Changing a nanobody against a Parcubacteria plasmid stabilization protein

Target, plasmid stabilization protein from the Parcubacteria group: MDRVTKFLNKLSQKERNVIKEVLEKVKFGNIAKLDIKKLKGLDNCFRIRKGEIRIIYRIDENKEVFLLSIERKNDNTYKFL

Starting nanobody, numbered sequentially along its chain: QVQLVETGGGLVQPGGSLKLSCAASGSSISNYDVGWYRQAPGKQRELVATMSPIGIIDSEDSVKGRFTISRDNAKNTVYLQMNSLKPEDTAVYYCNAYGLSYRVSGYWGQGTQVTVSS

Structure prediction before any mutation:
């Protein structure tokens, strides 16, 4: 089981619902109020901060979203990019 | 691709019961988060109940104890048992399946109307 899947399996259903909401906003471009940063040196990769959770994702030209990393803020998420 | 079709809505008196079904086709939804949402006229769509692939449930406080989400993976179907219905439960109910994984995917049904009135 990969690291992203292991992290997601440990979340409460409320936390999963929050992540779903955030990712739907990303997919449909409703991002004005999201805390998003584009990551330098990587094509179409971004970081979202939402409460204690940090998400690294890639979005392609077809608006498909790929979860690259997800961790809590004390887990040094950038260390593995 | 996944297609979702809700059935089981209708008109019911206060205190009554309904069971909603959401049949999925195209692909198995066994590894998806599944859920029911509702939207009353002039209001935002709100979460009713959701279930993770491993069966962890979250429900909106106003429906706890009255509504039960379940799924039958062999039938590729999600259910919402609604008991002790109140007029404020009147809304269009939507089924959702969401793949929260490396490749993110999400699907919505067209909705089924539930009306609770005397």
């Amino acid at each position: 089981m990969d690291r992203v899947t292991k992290f997601l399996n440990k979340l409460s259903q409320k936390e999963r619902n929050v992540i779903k909401e955030v990712l739907e906003k990303v997919k449909f471009g409703n991002i004005a109020k999201l805390d998003i940063k584009k990551l330098k040196g990587l094509d179409n990769c971004f970081r979202i901060r939402k409460g204690e959770i940090r998400i690294i994702y890639r979005i392609d030209e077809n608006k498909e979203v790929f979860l690259l990393s997800i961790e809590r803020k004390n887990d040094n998420t950038y260390k593995f990019l | 691709q996944v297609q979702l079709v809700e059935t089981g809505g209708g008109l019911v008196q206060p205190g009554g019961s309904l069971k909603l079904s959401c049949a999925a086709s195209g692909s198995s939804i066994s590894n998806y988060d599944v859920g029911w949402y509702r939207q009353a006229p002039g209001k935002q769509r709100e979460l009713v109940a959701t279930m993770s692939p491993i069966g962890i449930i979250d429900s909106e406080d106003s429906v706890k104890g009255r509504f039960t989400i379940s799924r039958d993976n062999a039938k590729n179907t999600v259910y919402l048992q609604m008991n002790s219905l109140k007029p404020e439960d009147t809304a269009v109910y939507y089924c959702n399946a969401y793949g929260l994984s490396y490749r993110v995917s999400g699907y919505w049904g067209q909705g089924t109307q539930v009306t609770v009135s005397s």

All structures and outcomes here are computed predictions, untested by experiment.

Round 1. The nanobody's I56, in CDR2, grazes target L11 and Q13, while its Y98, in CDR3, rests against target K20 and E24. Is the I56L, Y98F variant likely to gain or lose affinity? Result: Likely to gain, and it becomes the working design. Both new residues keep the same neighbours, so the contacts do not explain the gain, and neither change can be credited alone.

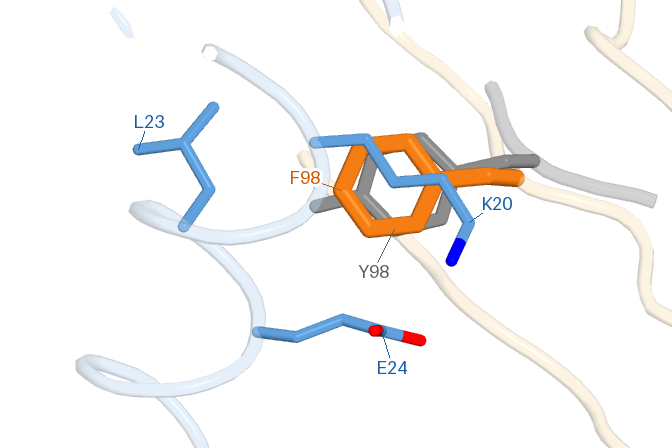
Y98F beside target K20, L23 and E24, with the old side chain gray, the new one orange and target residues blue. Only one of the repeated predictions is pictured each time, with dashes for its possible hydrogen bonds; a bond that most other predictions lack is treated as absent in the text.

Round 2. In CDR2, P53 brushes target R16. D58 lies against target Q13 and K14, with a salt bridge to K14 and a hydrogen bond to N17. Would P53A and D58E be worth keeping? Result: Not especially; predicted binding barely changes, and the working design stands. A53 makes no steady contact, and the nanobody's S52 stops leaning on R16. E58 keeps the packing but loses both polar links, which suggests they are dispensable.

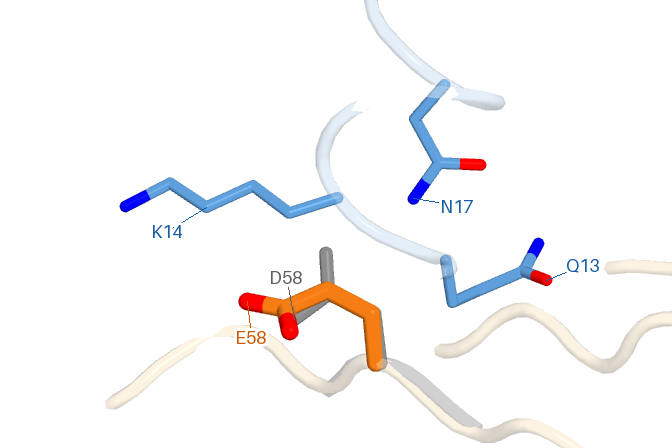
D58E with target Q13, K14 and N17.

Round 3. S52, in CDR2, lies against target R16 and has a backbone hydrogen bond with Q13. Does S52Y compromise binding? Result: Yes, predicted binding is severely compromised, and the change is dropped. No reliable bound arrangement emerges, probably because a tyrosine ring is too large for the space serine occupies.

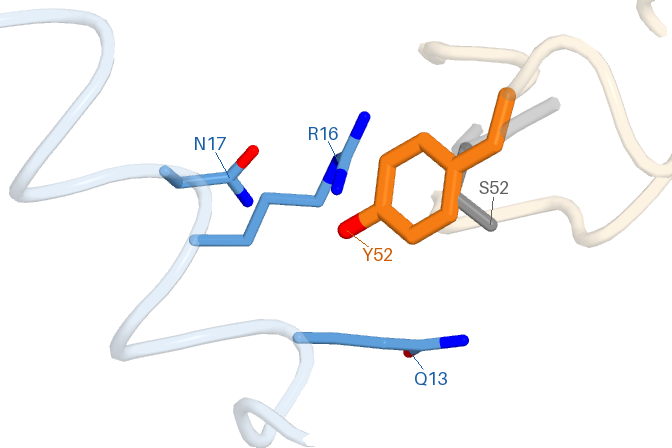
S52Y with target Q13, R16 and N17.

Round 4. In CDR3, N96 hydrogen-bonds to target K20, and F98 covers K20 and E24. Is complex formation favoured or disfavoured by N96F with F98S? Result: Strongly disfavoured in the prediction, so neither is kept. The nanobody cannot be placed with confidence. The pair removes both a polar partner for the lysine's tip and a ring from beside its carbon chain, and either loss could be responsible.

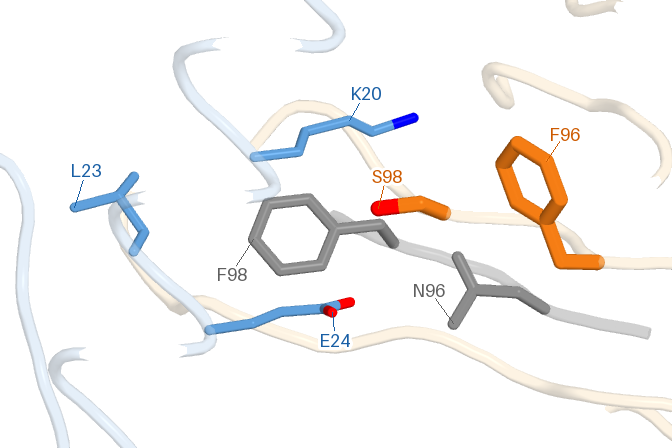
F98S and N96F with target K20, L23 and E24.

Round 5. D33, in CDR1, forms a salt bridge with target R16 and a hydrogen bond with Q13. L100, in CDR3, nestles against target L8, R16 and I19. Is the D33N, L100I variant likely to gain or lose affinity? Result: Likely to lose a great deal, and it is set aside. Its position on the target is uncertain. Asparagine lacks the charge that pairs with R16, and isoleucine branches closer to the backbone, but this round cannot separate the two effects.

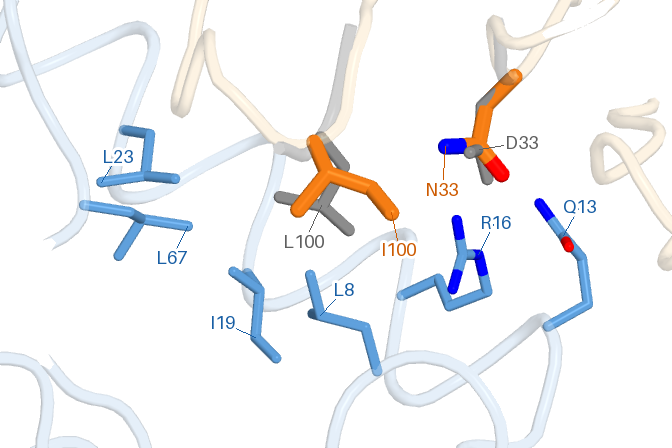
L100I and D33N laid onto the earlier design's pose, with target L8, Q13, R16 and I19.

Round 6. L100 still sits against target L8, R16 and I19. Would L100I alone be worth keeping? Result: Not especially; predicted binding is about level, and leucine stays. I100 touches target L8, I19 and K20, and the nanobody's V104 gains a backbone hydrogen bond with target K27. Since isoleucine is tolerated, the previous round's collapse points to D33N and the loss of its charge.

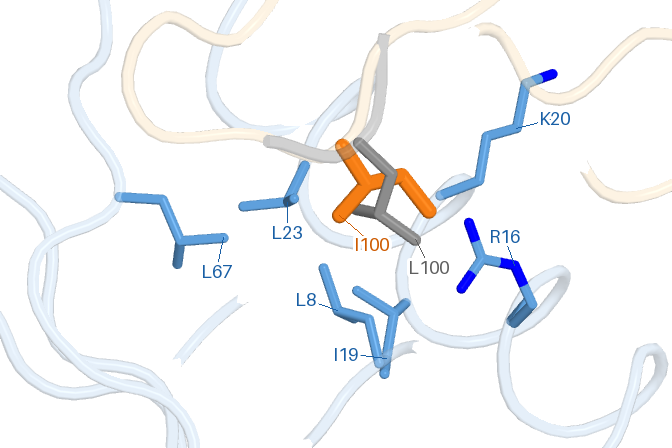
L100I with target L8, R16, I19 and K20.

Round 7. S52 has its backbone hydrogen bond with target Q13 and its contact with R16. Does S52R compromise binding? Result: Yes, the predicted loss is large, and serine stays. R52 hydrogen-bonds to target Q13 and the backbone of N9 and L11, but presses a positive charge against R16. The nanobody's D33 and T50 lose their bonds to Q13, and its L47 leaves target N17. As with tyrosine, bulk probably disturbs the surrounding contacts, here with repulsion added.

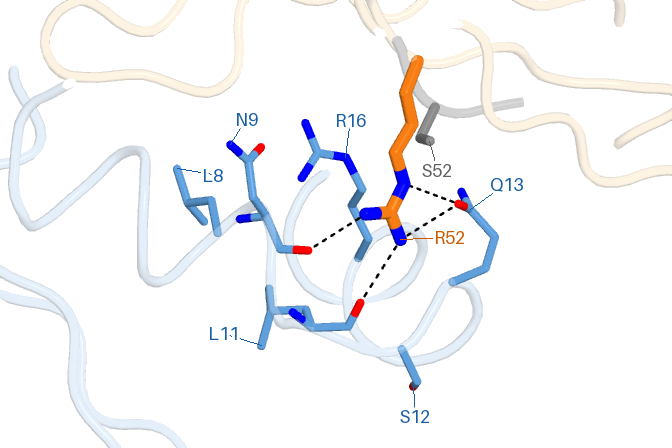
S52R with target N9, L11, Q13 and R16.

Round 8. G106, in CDR3, has no lasting contact with the target. Is complex formation favoured or disfavoured by G106S? Result: Favoured, by prediction, and the change joins the working design. S106 hydrogen-bonds to target E24 and lies against E24 and F28, while the nanobody's framework W108 now packs against E24 too. The small hydroxyl side chain probably helps by giving the glutamate a partner that glycine cannot offer.

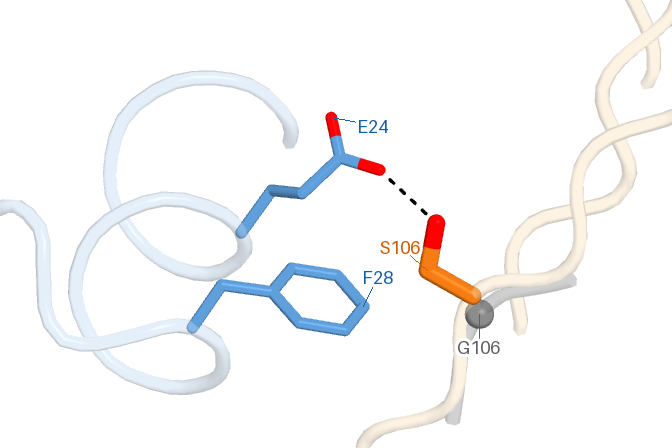
G106S with target E24 and F28.

Round 9. S52 meets target Q13 and R16, while R103, in CDR3, has a salt bridge with target E64 and lies on F66. Is the S52A, R103K variant likely to gain or lose affinity? Result: Likely neither; affinity probably holds, and the working design is unchanged. A52 keeps both contacts, suggesting that small size matters more than the hydroxyl. K103 rests on E64 and F66 without the salt bridge.

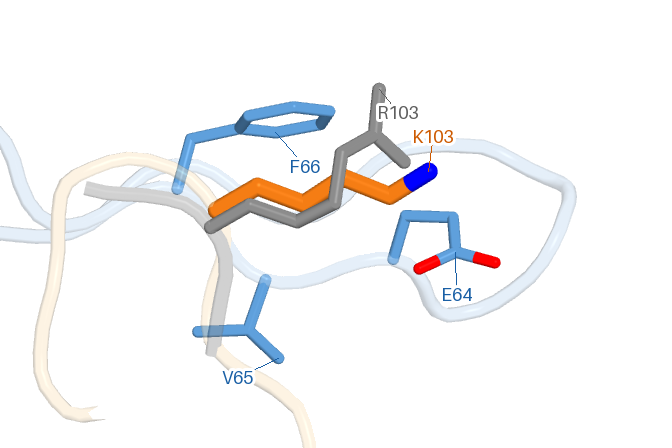
R103K with target E64, V65 and F66.

Round 10. S105, in CDR3, only skims target K27. Would S105N be worth keeping? Result: Not especially; predicted binding hardly moves, so it is left out. N105 brushes target K27 and E64, apparently too lightly to matter.

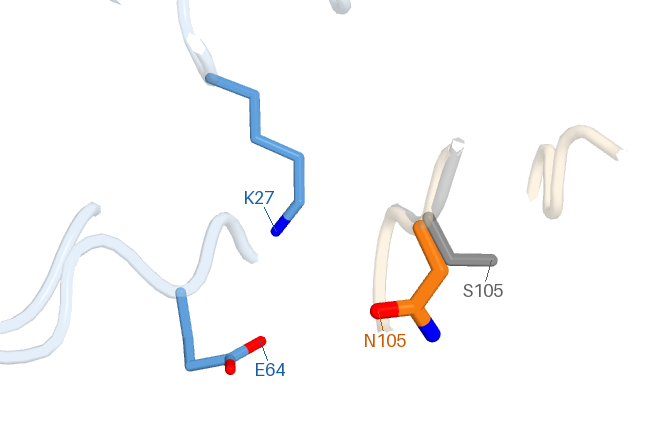
S105N with target K27 and E64.

Round 11. L56 makes glancing contact with target L11, S12 and Q13, as S105 does with K27. Do L56N and S105R compromise binding? Result: No, binding is predicted to stay intact, though with no gain to carry forward. N56 just grazes Q13. R105 forms a salt bridge with target E64 but nears the positive K27, and these effects may cancel.

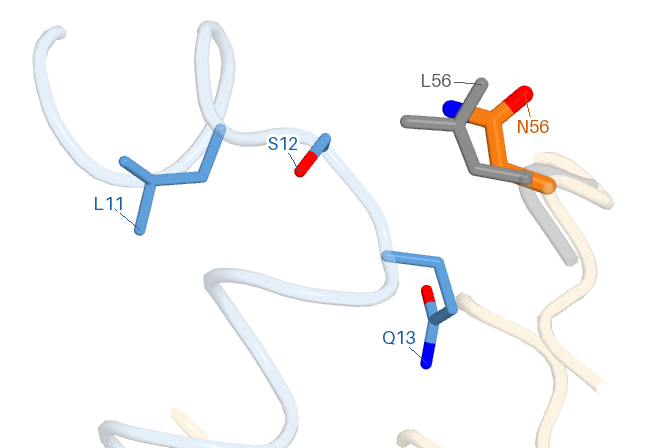
L56N with target L11, S12 and Q13.

Round 12. I54, in CDR2, has no steady contact with the target, and L100 lies against target L8 and R16. Is complex formation favoured or disfavoured by I54T with L100F? Result: Predicted to be favoured, and both enter the working design. T54 remains out of contact, while F100 spreads across target L8, R16, I19, K20 and L23. The nanobody's L56 and V104 settle against target S12 and K27 respectively, though its W108 stops packing on E24. The ring plausibly fills a largely nonpolar patch better, but its share of the gain is not isolated.

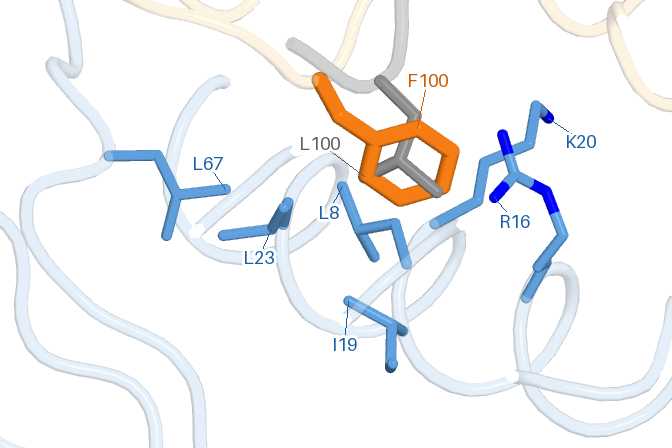
L100F with target L8, R16, I19, K20 and L23.

Round 13. S105 now has no consistent partner on the target. Is the S105D variant likely to gain or lose affinity? Result: Likely neither, and serine stays. D105 comes near the like-charged target E64 at no evident cost. With neutral, positive and negative replacements all tolerated, this position seems peripheral.

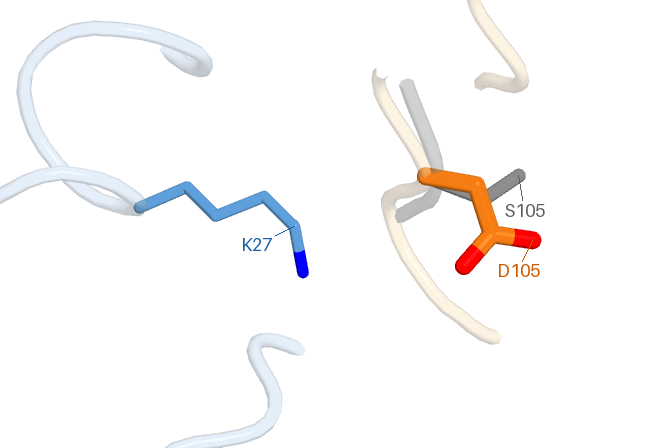
S105D with target K27.

Round 14. N96 hydrogen-bonds to target K20, and F98 lies across K20, L23 and E24. Would N96Y and F98Y be worth keeping? Result: No, predicted binding declines sharply, and both are discarded. Y96 presses on K20 without the hydrogen bond, and Y98 loses L23. The nanobody's V104 also loses its hold on target L23 and K27. Tyrosine at 98 was present in the starting design, so the ring at 96 is the likelier culprit, echoing round 4.

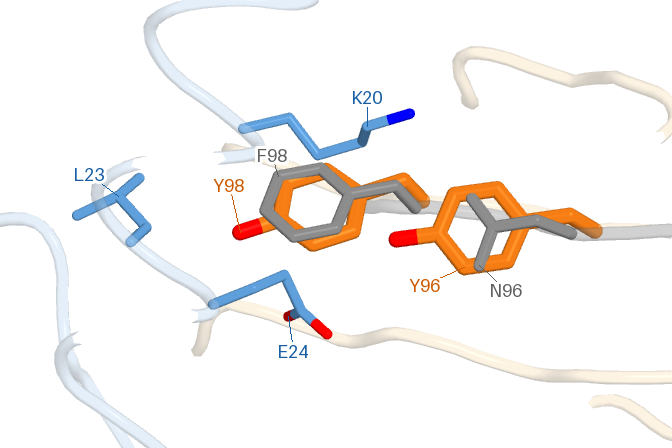
F98Y and N96Y with target K20, L23 and E24.

Round 15. D33 pairs with target R16 and hydrogen-bonds to Q13, and L56 rests on target S12. Do D33T and L56I compromise binding? Result: Yes, badly in the prediction, so the working design stands. T33 makes no steady contact, and I56 only brushes Q13. The nanobody's S52 loses Q13 and R16 and its V104 stops packing on target K27, although its R103 regains the salt bridge with E64. Position 56 has tolerated other residues, so losing the aspartate is the probable cause.

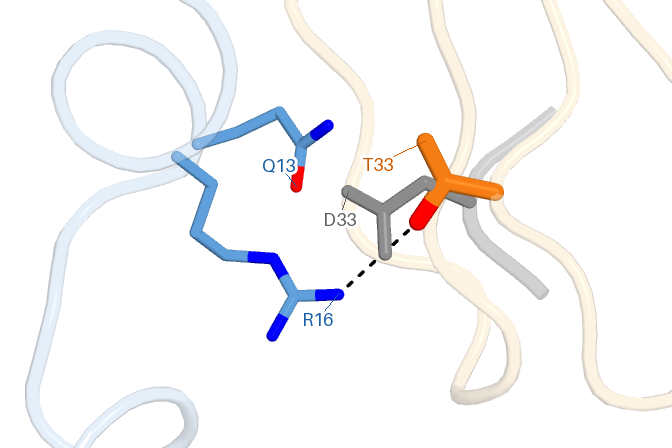
D33T with target Q13 and R16.

Round 16. F98 covers target K20, L23 and E24, and F100 covers L8, R16, I19, K20 and L23. Is complex formation favoured or disfavoured by F98Y with F100L? Result: Disfavoured in the prediction, and both phenylalanines stay. Y98 gains a hydrogen bond to E24, but neither new residue reaches L23. Target K20 trades its hydrogen bonds with the nanobody's Y37 and N96 for a salt bridge with its D33. Thinner nonpolar packing and this rearrangement may both contribute.

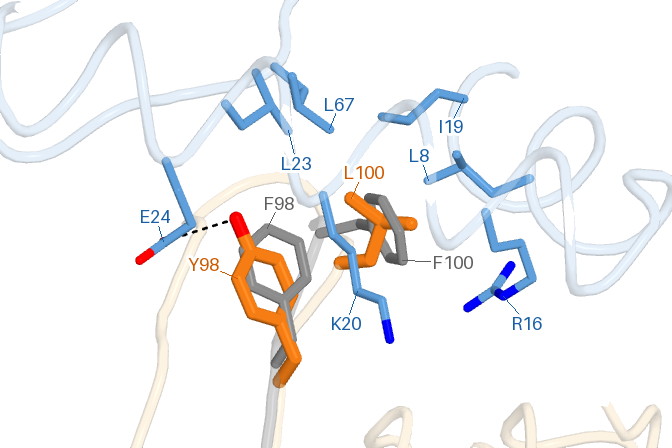
F100L and F98Y with target L8, R16, I19, K20, L23 and E24.

Round 17. S30, in CDR1, makes no steady contact with the target. Is the S30R variant likely to gain or lose affinity? Result: Likely neither, and it is not adopted. The nanobody's V104 stops packing on target K27, but R30 itself finds no partner, probably because it sits too far away.

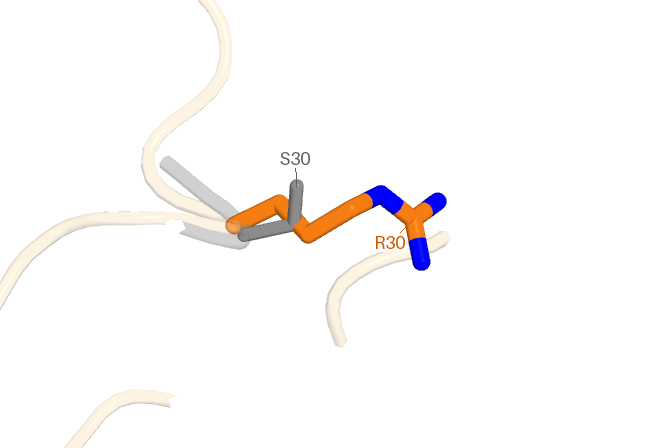
S30R, with no target residue close enough to draw.

Round 18. S52 meets target Q13 and R16, and F100 spans L8, R16, I19, K20 and L23. Would S52N and F100V be worth keeping? Result: Not especially; predicted binding is much the same, and the working design stands. N52 retains only R16, V100 packs only against target L67, and the nanobody's Y102 loses its backbone bond with L67. New contacts from the nanobody's L56, R103 and S106 to target Q13, E64 and F28, respectively, may compensate. The ring at 100 is evidently not essential in this combination.

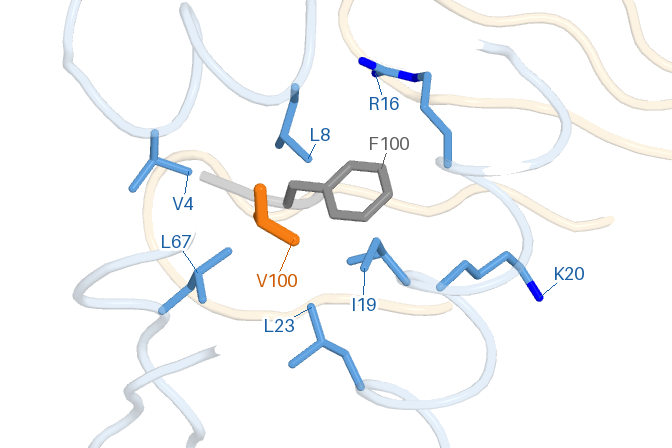
F100V with target L8, R16, I19, K20, L23 and L67.

The best design overall carries I54T, I56L, Y98F, L100F and G106S. It has a confidently modelled interface and is predicted to bind far better than the start.

Final nanobody: QVQLVETGGGLVQPGGSLKLSCAASGSSISNYDVGWYRQAPGKQRELVATMSPTGLIDSEDSVKGRFTISRDNAKNTVYLQMNSLKPEDTAVYYCNAFGFSYRVSSYWGQGTQVTVSS

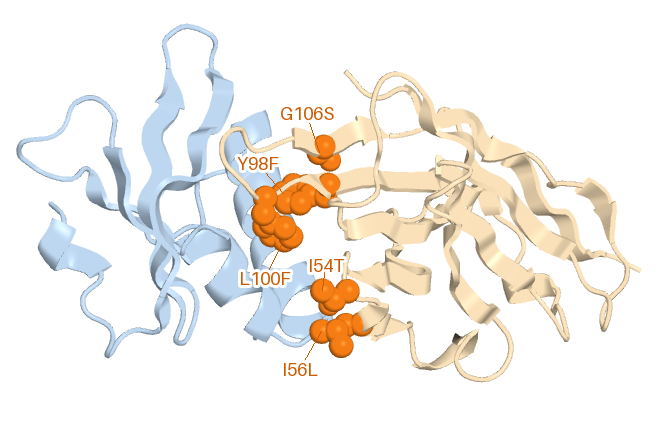
The whole final complex, with the target pale blue, the nanobody pale orange and side chains that differ from the start as orange spheres.

What does this target want from a binder? The predictions favour polar partners along its helix: an aspartate at nanobody position 33 for target R16 and Q13, an asparagine at 96 for K20, and a serine at 106 for E24. They also favour nonpolar side chains at nanobody positions 98 and 100, over the patch around target L8, I19, K20 and L23. The best design has phenylalanine at both, though 100 tolerates smaller residues.

The nanobody's Y102 and V104 pair backbone to backbone with target L67 and V65, and its Y37, L47 and T50 support the helix contacts, but these were never varied. Nanobody position 52 does best kept small, while 30, 56 and 105 appear permissive. The predictions argue against removing the charge at 33, putting a ring at 96, or forcing a bulky residue into 52, even one that makes new hydrogen bonds.